Target, a bacterial C_GCAxxG_C_C family protein: MERREFLKSCSAGLALGAGALAANGVARAAEGKPELDADKLAKSAYEHFIPGGLTCCESVALAGCEALGVKSDLIPDITLGLAGGVGLQGQTCGSLTGAALVLSLGVAAQEKDYATKKKRTLQATARVYKQFEEQFGATNCRQLCGLDLTTPEGMQKLMGGVKKDVCSKFVDAAARTMTKELVGFQSAGAA

Starting binder, an 83-residue minibinder: DLLYALRQVYEFIHFADFLKAEEMSFDMDVEDDGKKYKLHVKVTREGDSLVVELSWYNLDSDSDEPEEVERFTVPVSELPKLQ

The site had two main patches. One was the target's N-terminal stretch, with basic R3, R4 and K8 beside nonpolar F6, L7, C10 and L14. The other ran from target T150 to G160 and included two methionines. The binder laid its first helix across both, also reaching target I50, P51 and L88, with its strands alongside. Every structure and outcome here was computed, and none was measured in a laboratory.

The first mutant combined Y4I, D27I and Y37F, and was predicted to bind about as strongly as the starting design, which was kept. Binder I4 held on to target P51 but let go of I50, and position 27 stayed peripheral. Binder F37 still rested against target R3 without the hydroxyl's hydrogen bond, suggesting that this bond was dispensable.

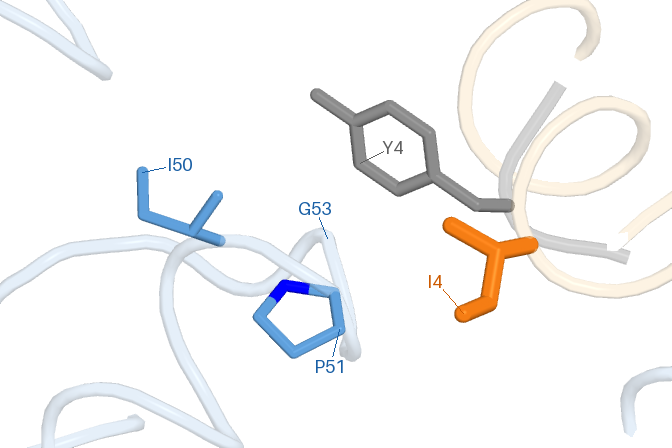
Y4I near target I50, P51 and G53, with the old side chain in gray, the new one in orange and target residues in blue. These views use one predicted model apiece and draw its polar contacts as dashes; only those that persist from model to model count as bonds in the text.

The mutant with E11R and Y37F was classed as lowering predicted affinity. Binder E11 had lain against target M159. The arginine instead hydrogen-bonded to the backbone of target G53, bringing its positive charge near target K163. Since Y37F had been tolerated before, that repulsion and the lost packing were the likelier causes.

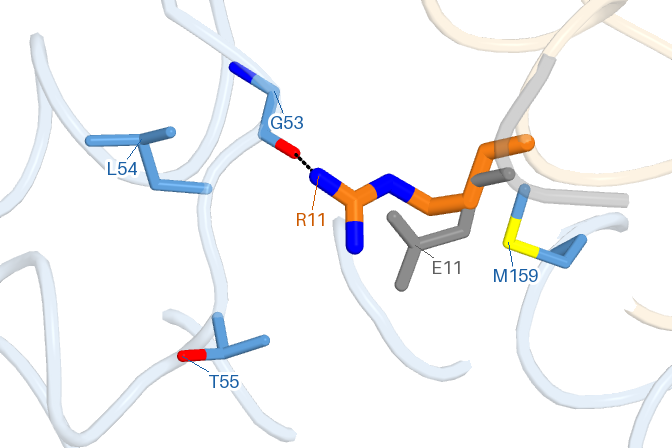
E11R with target G53, L54, T55 and M159.

The computed effect of E68I, F72Y and L82A was a reduction in binding. On the binder's fourth strand, I68 gave up salt bridges to target R4 and K8, while Y72 still met target S11. In the binder's tail, alanine no longer reached target L14. Either loss could have mattered.

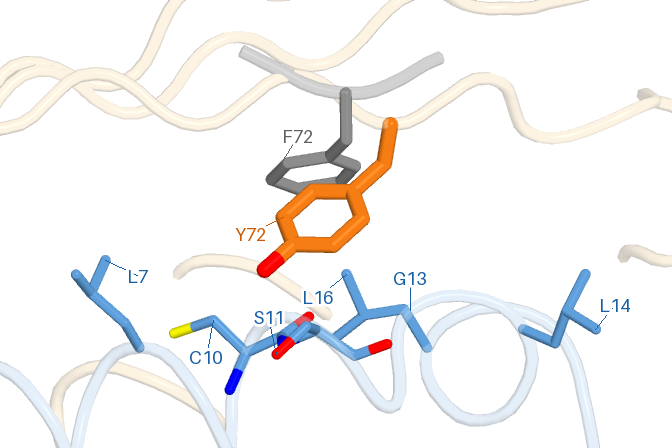
F72Y among target L7, C10, S11 and L14.

F12Y, F15A and M24S together probably impaired recognition severely, according to the prediction, and no reliable pose emerged. The three original binder residues had covered target L88, P152, M155, Q156 and M159. Shrinking two and adding a hydroxyl to the third plausibly undid this largely nonpolar contact.

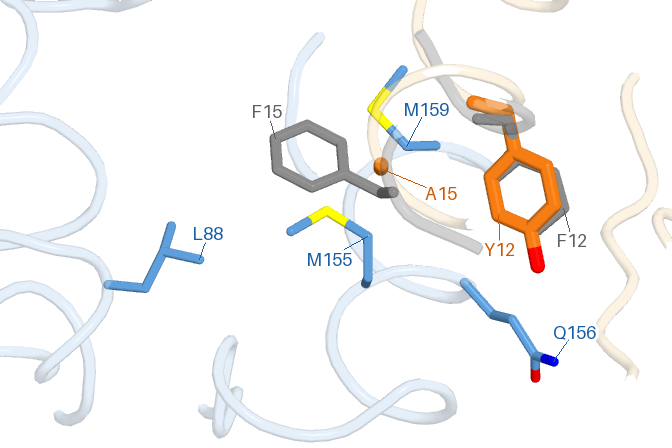
F12Y and F15A with target L88, M155, Q156 and M159.

With Y10I, M24F and D32W, the target was expected to be held more weakly. Binder Y10 had hydrogen-bonded to the backbone of target C10, which an isoleucine side chain cannot do. Binder M24 had fitted against target P152, M155 and Q156, and D32 against target R3. The new pose was too uncertain to single out a cause.

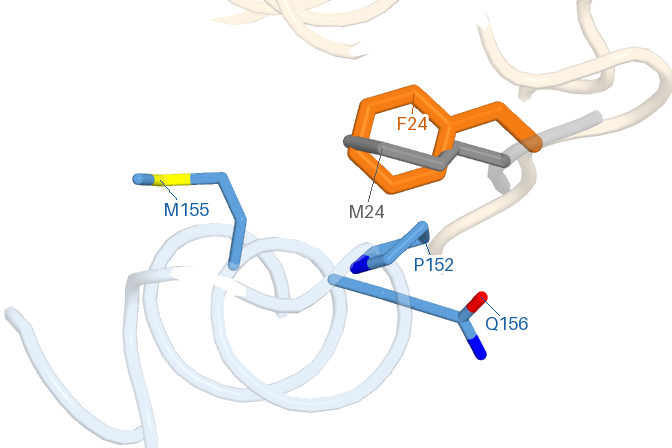
M24F beside target P152, M155 and Q156.

The L6R and W56Y mutant was a stronger predicted binder, and became the best design so far. In the first helix, R6 kept the leucine's contacts with target F6 and C10 but not L7. Binder Y56 only grazed target F6, whereas tryptophan had covered target R3, R4 and L7. The pose shifted, bringing binder L54 onto target F6 and binder F72 onto target L7. This resettling may have helped, though neither edit was tested alone.

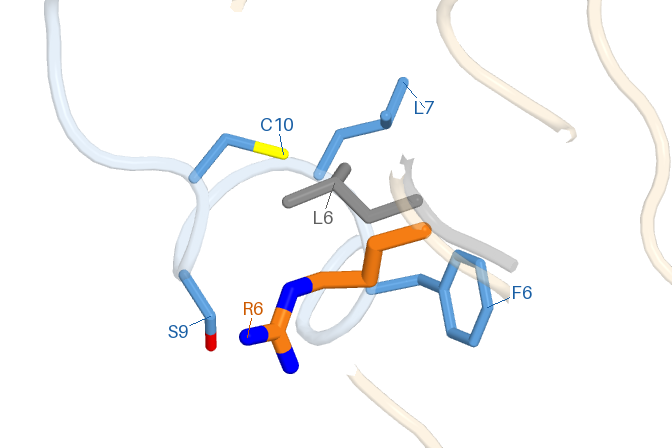
L6R with target F6, L7, S9 and C10.

Carrying Q8F and F15V, the next mutant was modelled as binding less strongly than the new best. Binder F8 added target G53 and K163 to its M159 contact, but V15 kept only target M155 and lost L88. As the pose moved, binder Y4 also left target I50. Valine, short and poorly suited to helices, may have cost more than the new ring supplied.

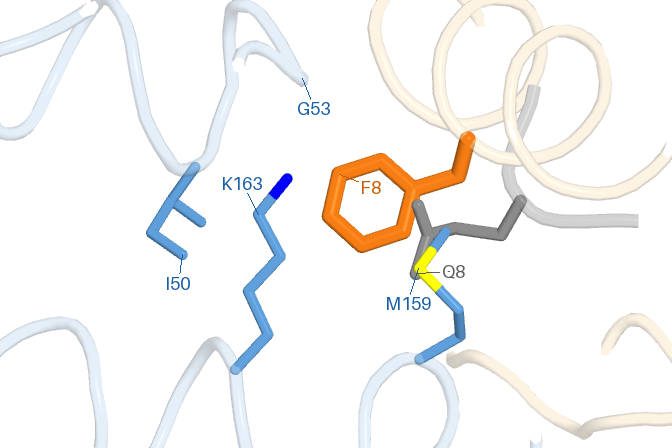
Q8F with target I50, G53, M159 and K163.

R6T with F12I fell into the affinity-reducing class of predictions. Binder T6 touched target L7 instead of F6 and C10, and I12 scarcely reached target M159, where phenylalanine had covered both Q156 and M159. The contacts recently gained by binder L54 and F72 vanished too. Both shorter, branched side chains seemed to fill their places poorly.

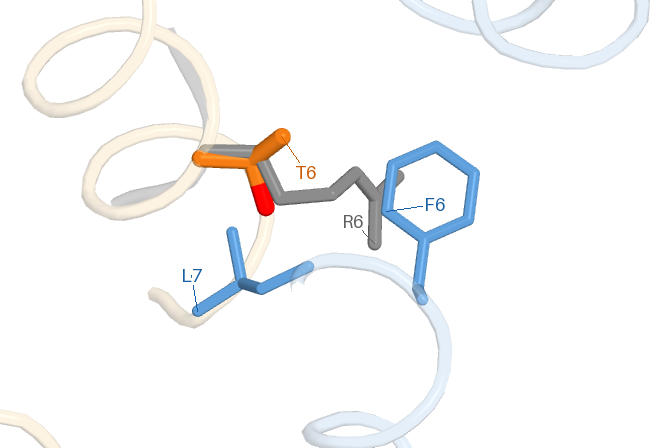
R6T near target F6 and L7, with the old binder laid onto the new pose.

Judged against the best design so far, V9F, F26L and E68D reduced computed binding. Binder F9 added target C10 to its F6 contact, and D68 exchanged an unfavorable approach to target E2 for a salt bridge with R4. However, binder L26 lost target G160, and the shifted pose drew binder Q8 off target M159 and binder F12 off target Q156. Those losses may have outweighed the better charge pairing.

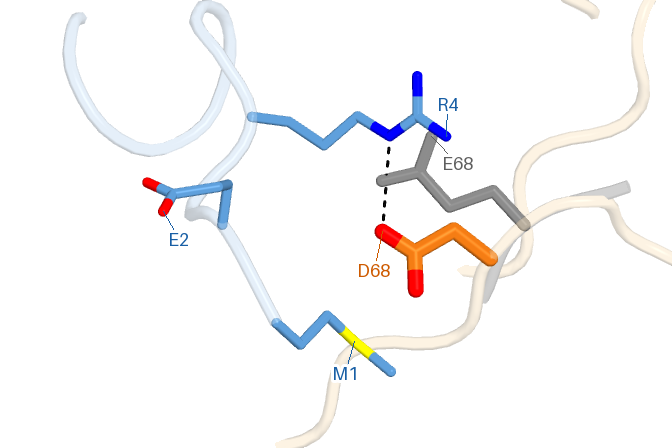
E68D with target M1, E2 and R4.

The prediction for F18R with L82T was that recognition was probably badly impaired, and it offered no dependable pose. Binder F18 had rested on target L88, and binder L82 on target L7. Both edits put polar groups where nonpolar side chains had met leucines, a plausible reason for the decline.

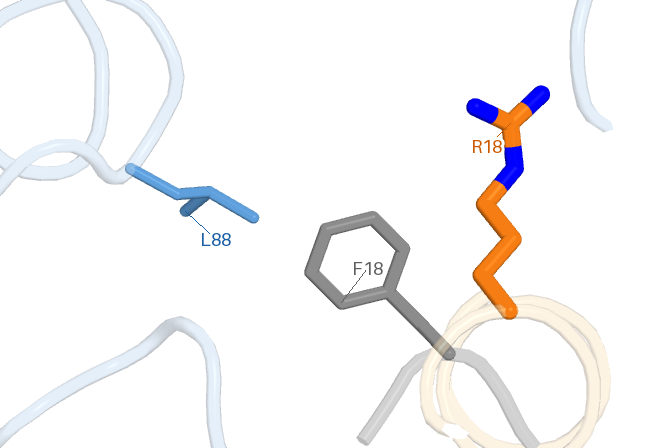
F18R beside target L88.

With L19Y, S25Q and Y56L, the target was predicted to be held far more tightly, and this mutant became the best design so far. At the end of the first helix, Y19 kept the leucine's contacts with target T150, P152 and M155, added T151, and hydrogen-bonded to the backbone of L149. Binder Q25 preserved a backbone hydrogen bond to target Q156. Binder L56 settled on target R3 as the pose shifted and binder Y10 regained its bond to target C10. The tyrosine's reach and hydroxyl offered an attractive explanation, but the three edits shared the credit.

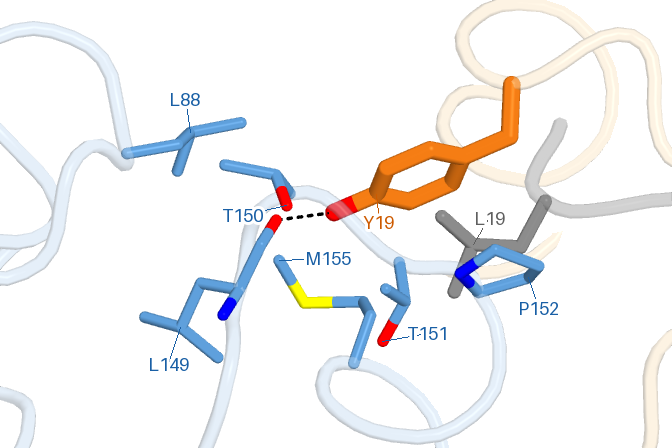
L19Y with target L88, L149, T150, T151, P152 and M155.

Set against that design, the A21V and Q25N mutant was a much weaker predicted binder. In a binder loop, V21 touched target P152 just as alanine had. Binder N25 lost the backbone bond to target Q156, and neighboring F26 lost target G160. The strand's edge may have been displaced, whether by the bulkier valine or by the asparagine.

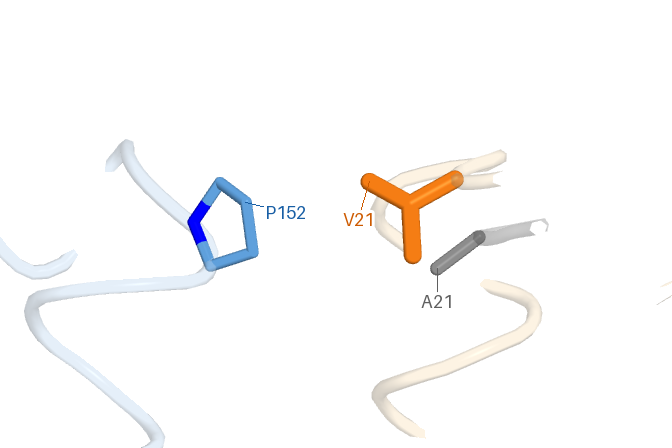
A21V against target P152.

The mutant bearing Y4I, Y19V and E68D was computed to bind far less strongly, with no trustworthy pose. Valine could supply neither the hydrogen bond of binder Y19 nor its broad cover of the target's T150 loop. Y4I had been tolerated earlier, but shortening binder E68, now paired with target R3, could also have contributed.

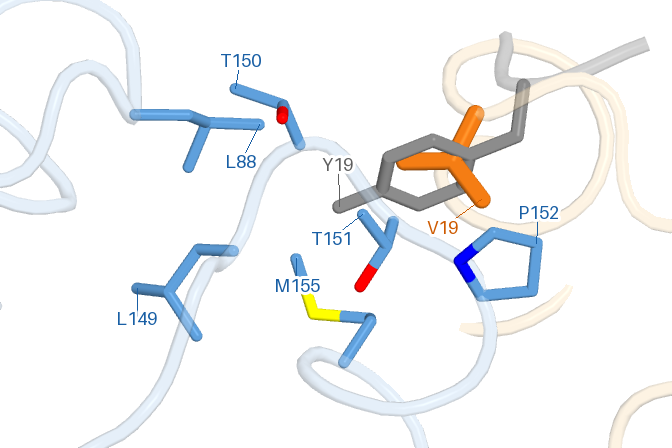
Y19V with target L88, L149, T150, T151, P152 and M155.

Q25S, L56F and E70S were classed together as neutral for predicted affinity, so the best design so far stood. Binder S25 kept the bond to target Q156, which used the binder's backbone rather than its side chain. Binder F56 spread over target R3, F6 and L7, while S70 kept target L7 and lost K8. Since serine served at position 25 and phenylalanine at 56, the earlier large gain more likely came from Y19.

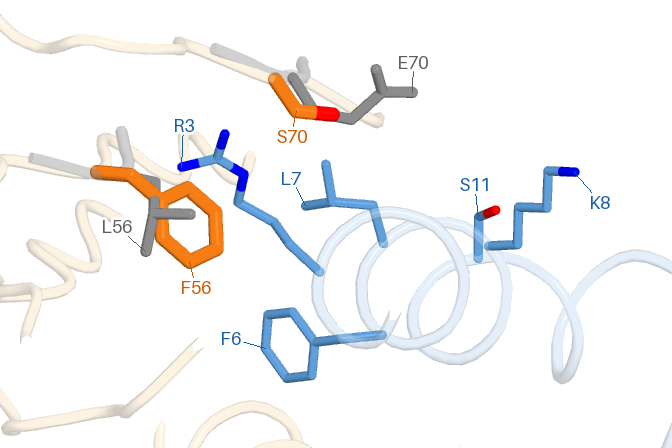
L56F and E70S with target R3, F6, L7, K8 and S11.

The modelled effect of F12K, F26V and E78R was a large reduction, and the binder could not be placed with confidence. Binder E78 had only brushed target L14, whereas F12 and F26 had both pressed on target M159. Replacing those rings with a charge and a short branch probably stripped the methionine of its nonpolar partners.

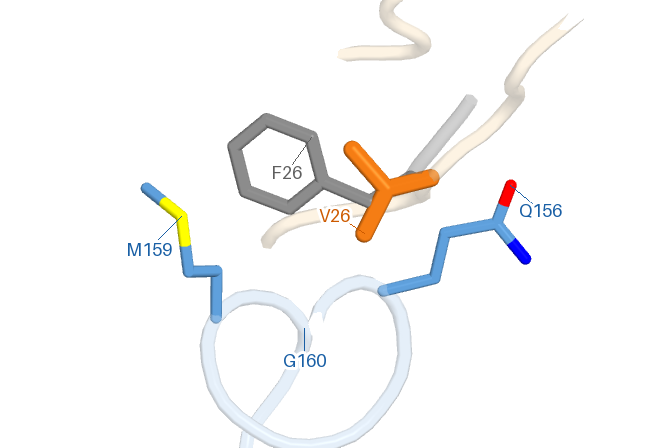
F26V near target Q156, M159 and G160, with the mutant laid onto the earlier design's pose.

F15L, D27R and F72Y probably left recognition intact, by the prediction, and were not carried forward. Binder L15 reached both target M155 and M159, R27 stayed peripheral, and Y72 kept target S11 but lost C10. Binder R7 and Y10 lost their hydrogen bonds to the target's backbone at no evident net cost, perhaps offset by the added packing.

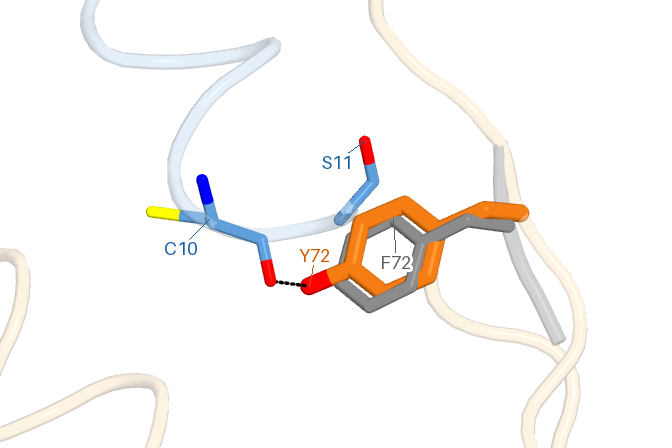
F72Y beside target C10 and S11.

With F15Y and A16V, the target was expected to be held about equally tightly, and the best design so far was retained. Binder Y15 spanned target M155 and M159, while position 16 made no steady contact before or after. Position 15 thus seemed to accept several large side chains, whereas alanine and valine had appeared only in weaker mutants.

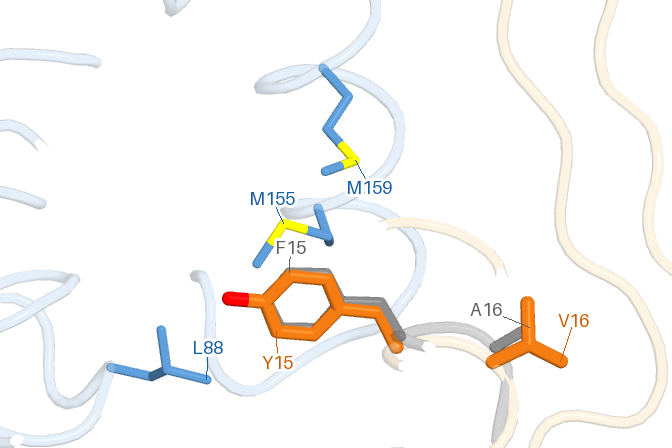
F15Y and A16V with target L88, M155 and M159.

The Q25Y and E67K mutant was an equivalent predicted binder and was not adopted. Binder Y25 again kept the backbone bond to target Q156. Binder K67 replaced a salt bridge to target R3 with a like-charge approach, yet no penalty showed. The contacts did not explain this, though exposed, flexible charges are often screened by water.

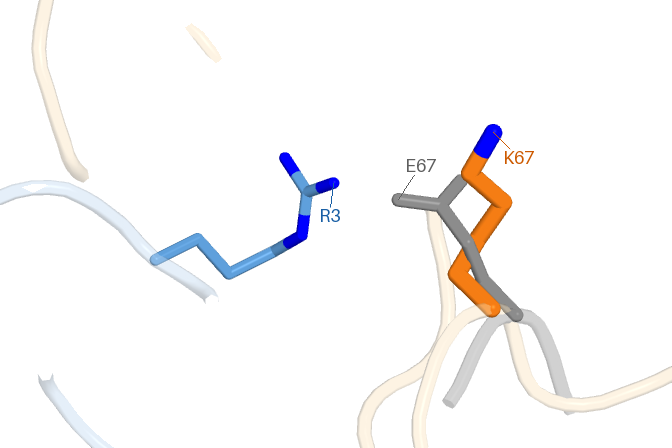
E67K near target R3.

The best design overall was therefore the one formed by L19Y, S25Q and Y56L, with L6R carried forward from earlier. It had a confidently modelled interface and was predicted to bind far better than the start.

Final binder: DLLYARRQVYEFIHFADFYKAEEMQFDMDVEDDGKKYKLHVKVTREGDSLVVELSLYNLDSDSDEPEEVERFTVPVSELPKLQ

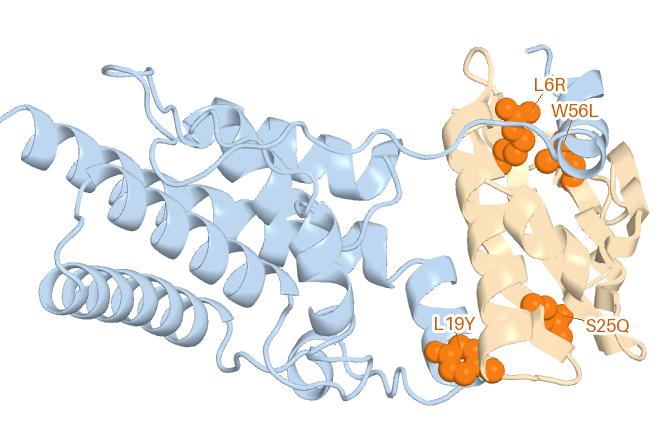
The final complex, with the target in pale blue, the binder in pale orange and side chains that differ from the start as orange spheres.

The predictions favored, above all, nonpolar cover of the target's stretch from T150 to G160. That meant binder phenylalanines at 12 and 26 around target M159, methionine at 24, and a large side chain at 15 against target M155. They also favored tyrosine at binder position 19, long enough to bond to the backbone of target L149, and phenylalanine at 18 against target L88. At the target's N-terminal patch, the preferred design had binder R6 and Y10 on target C10, leucine or phenylalanine at 56, and leucine at 82.

Binder position 25 accepted glutamine, serine or tyrosine, each keeping the backbone bond to target Q156, and positions 4, 27, 37, 67 and 72 also tolerated change. Although the edits came in groups, the predictions argued against small or beta-branched residues at binder positions 12, 15, 19 and 26, against charges on the nonpolar contacts at 12 and 18, and against a positive charge at 11 near target K163.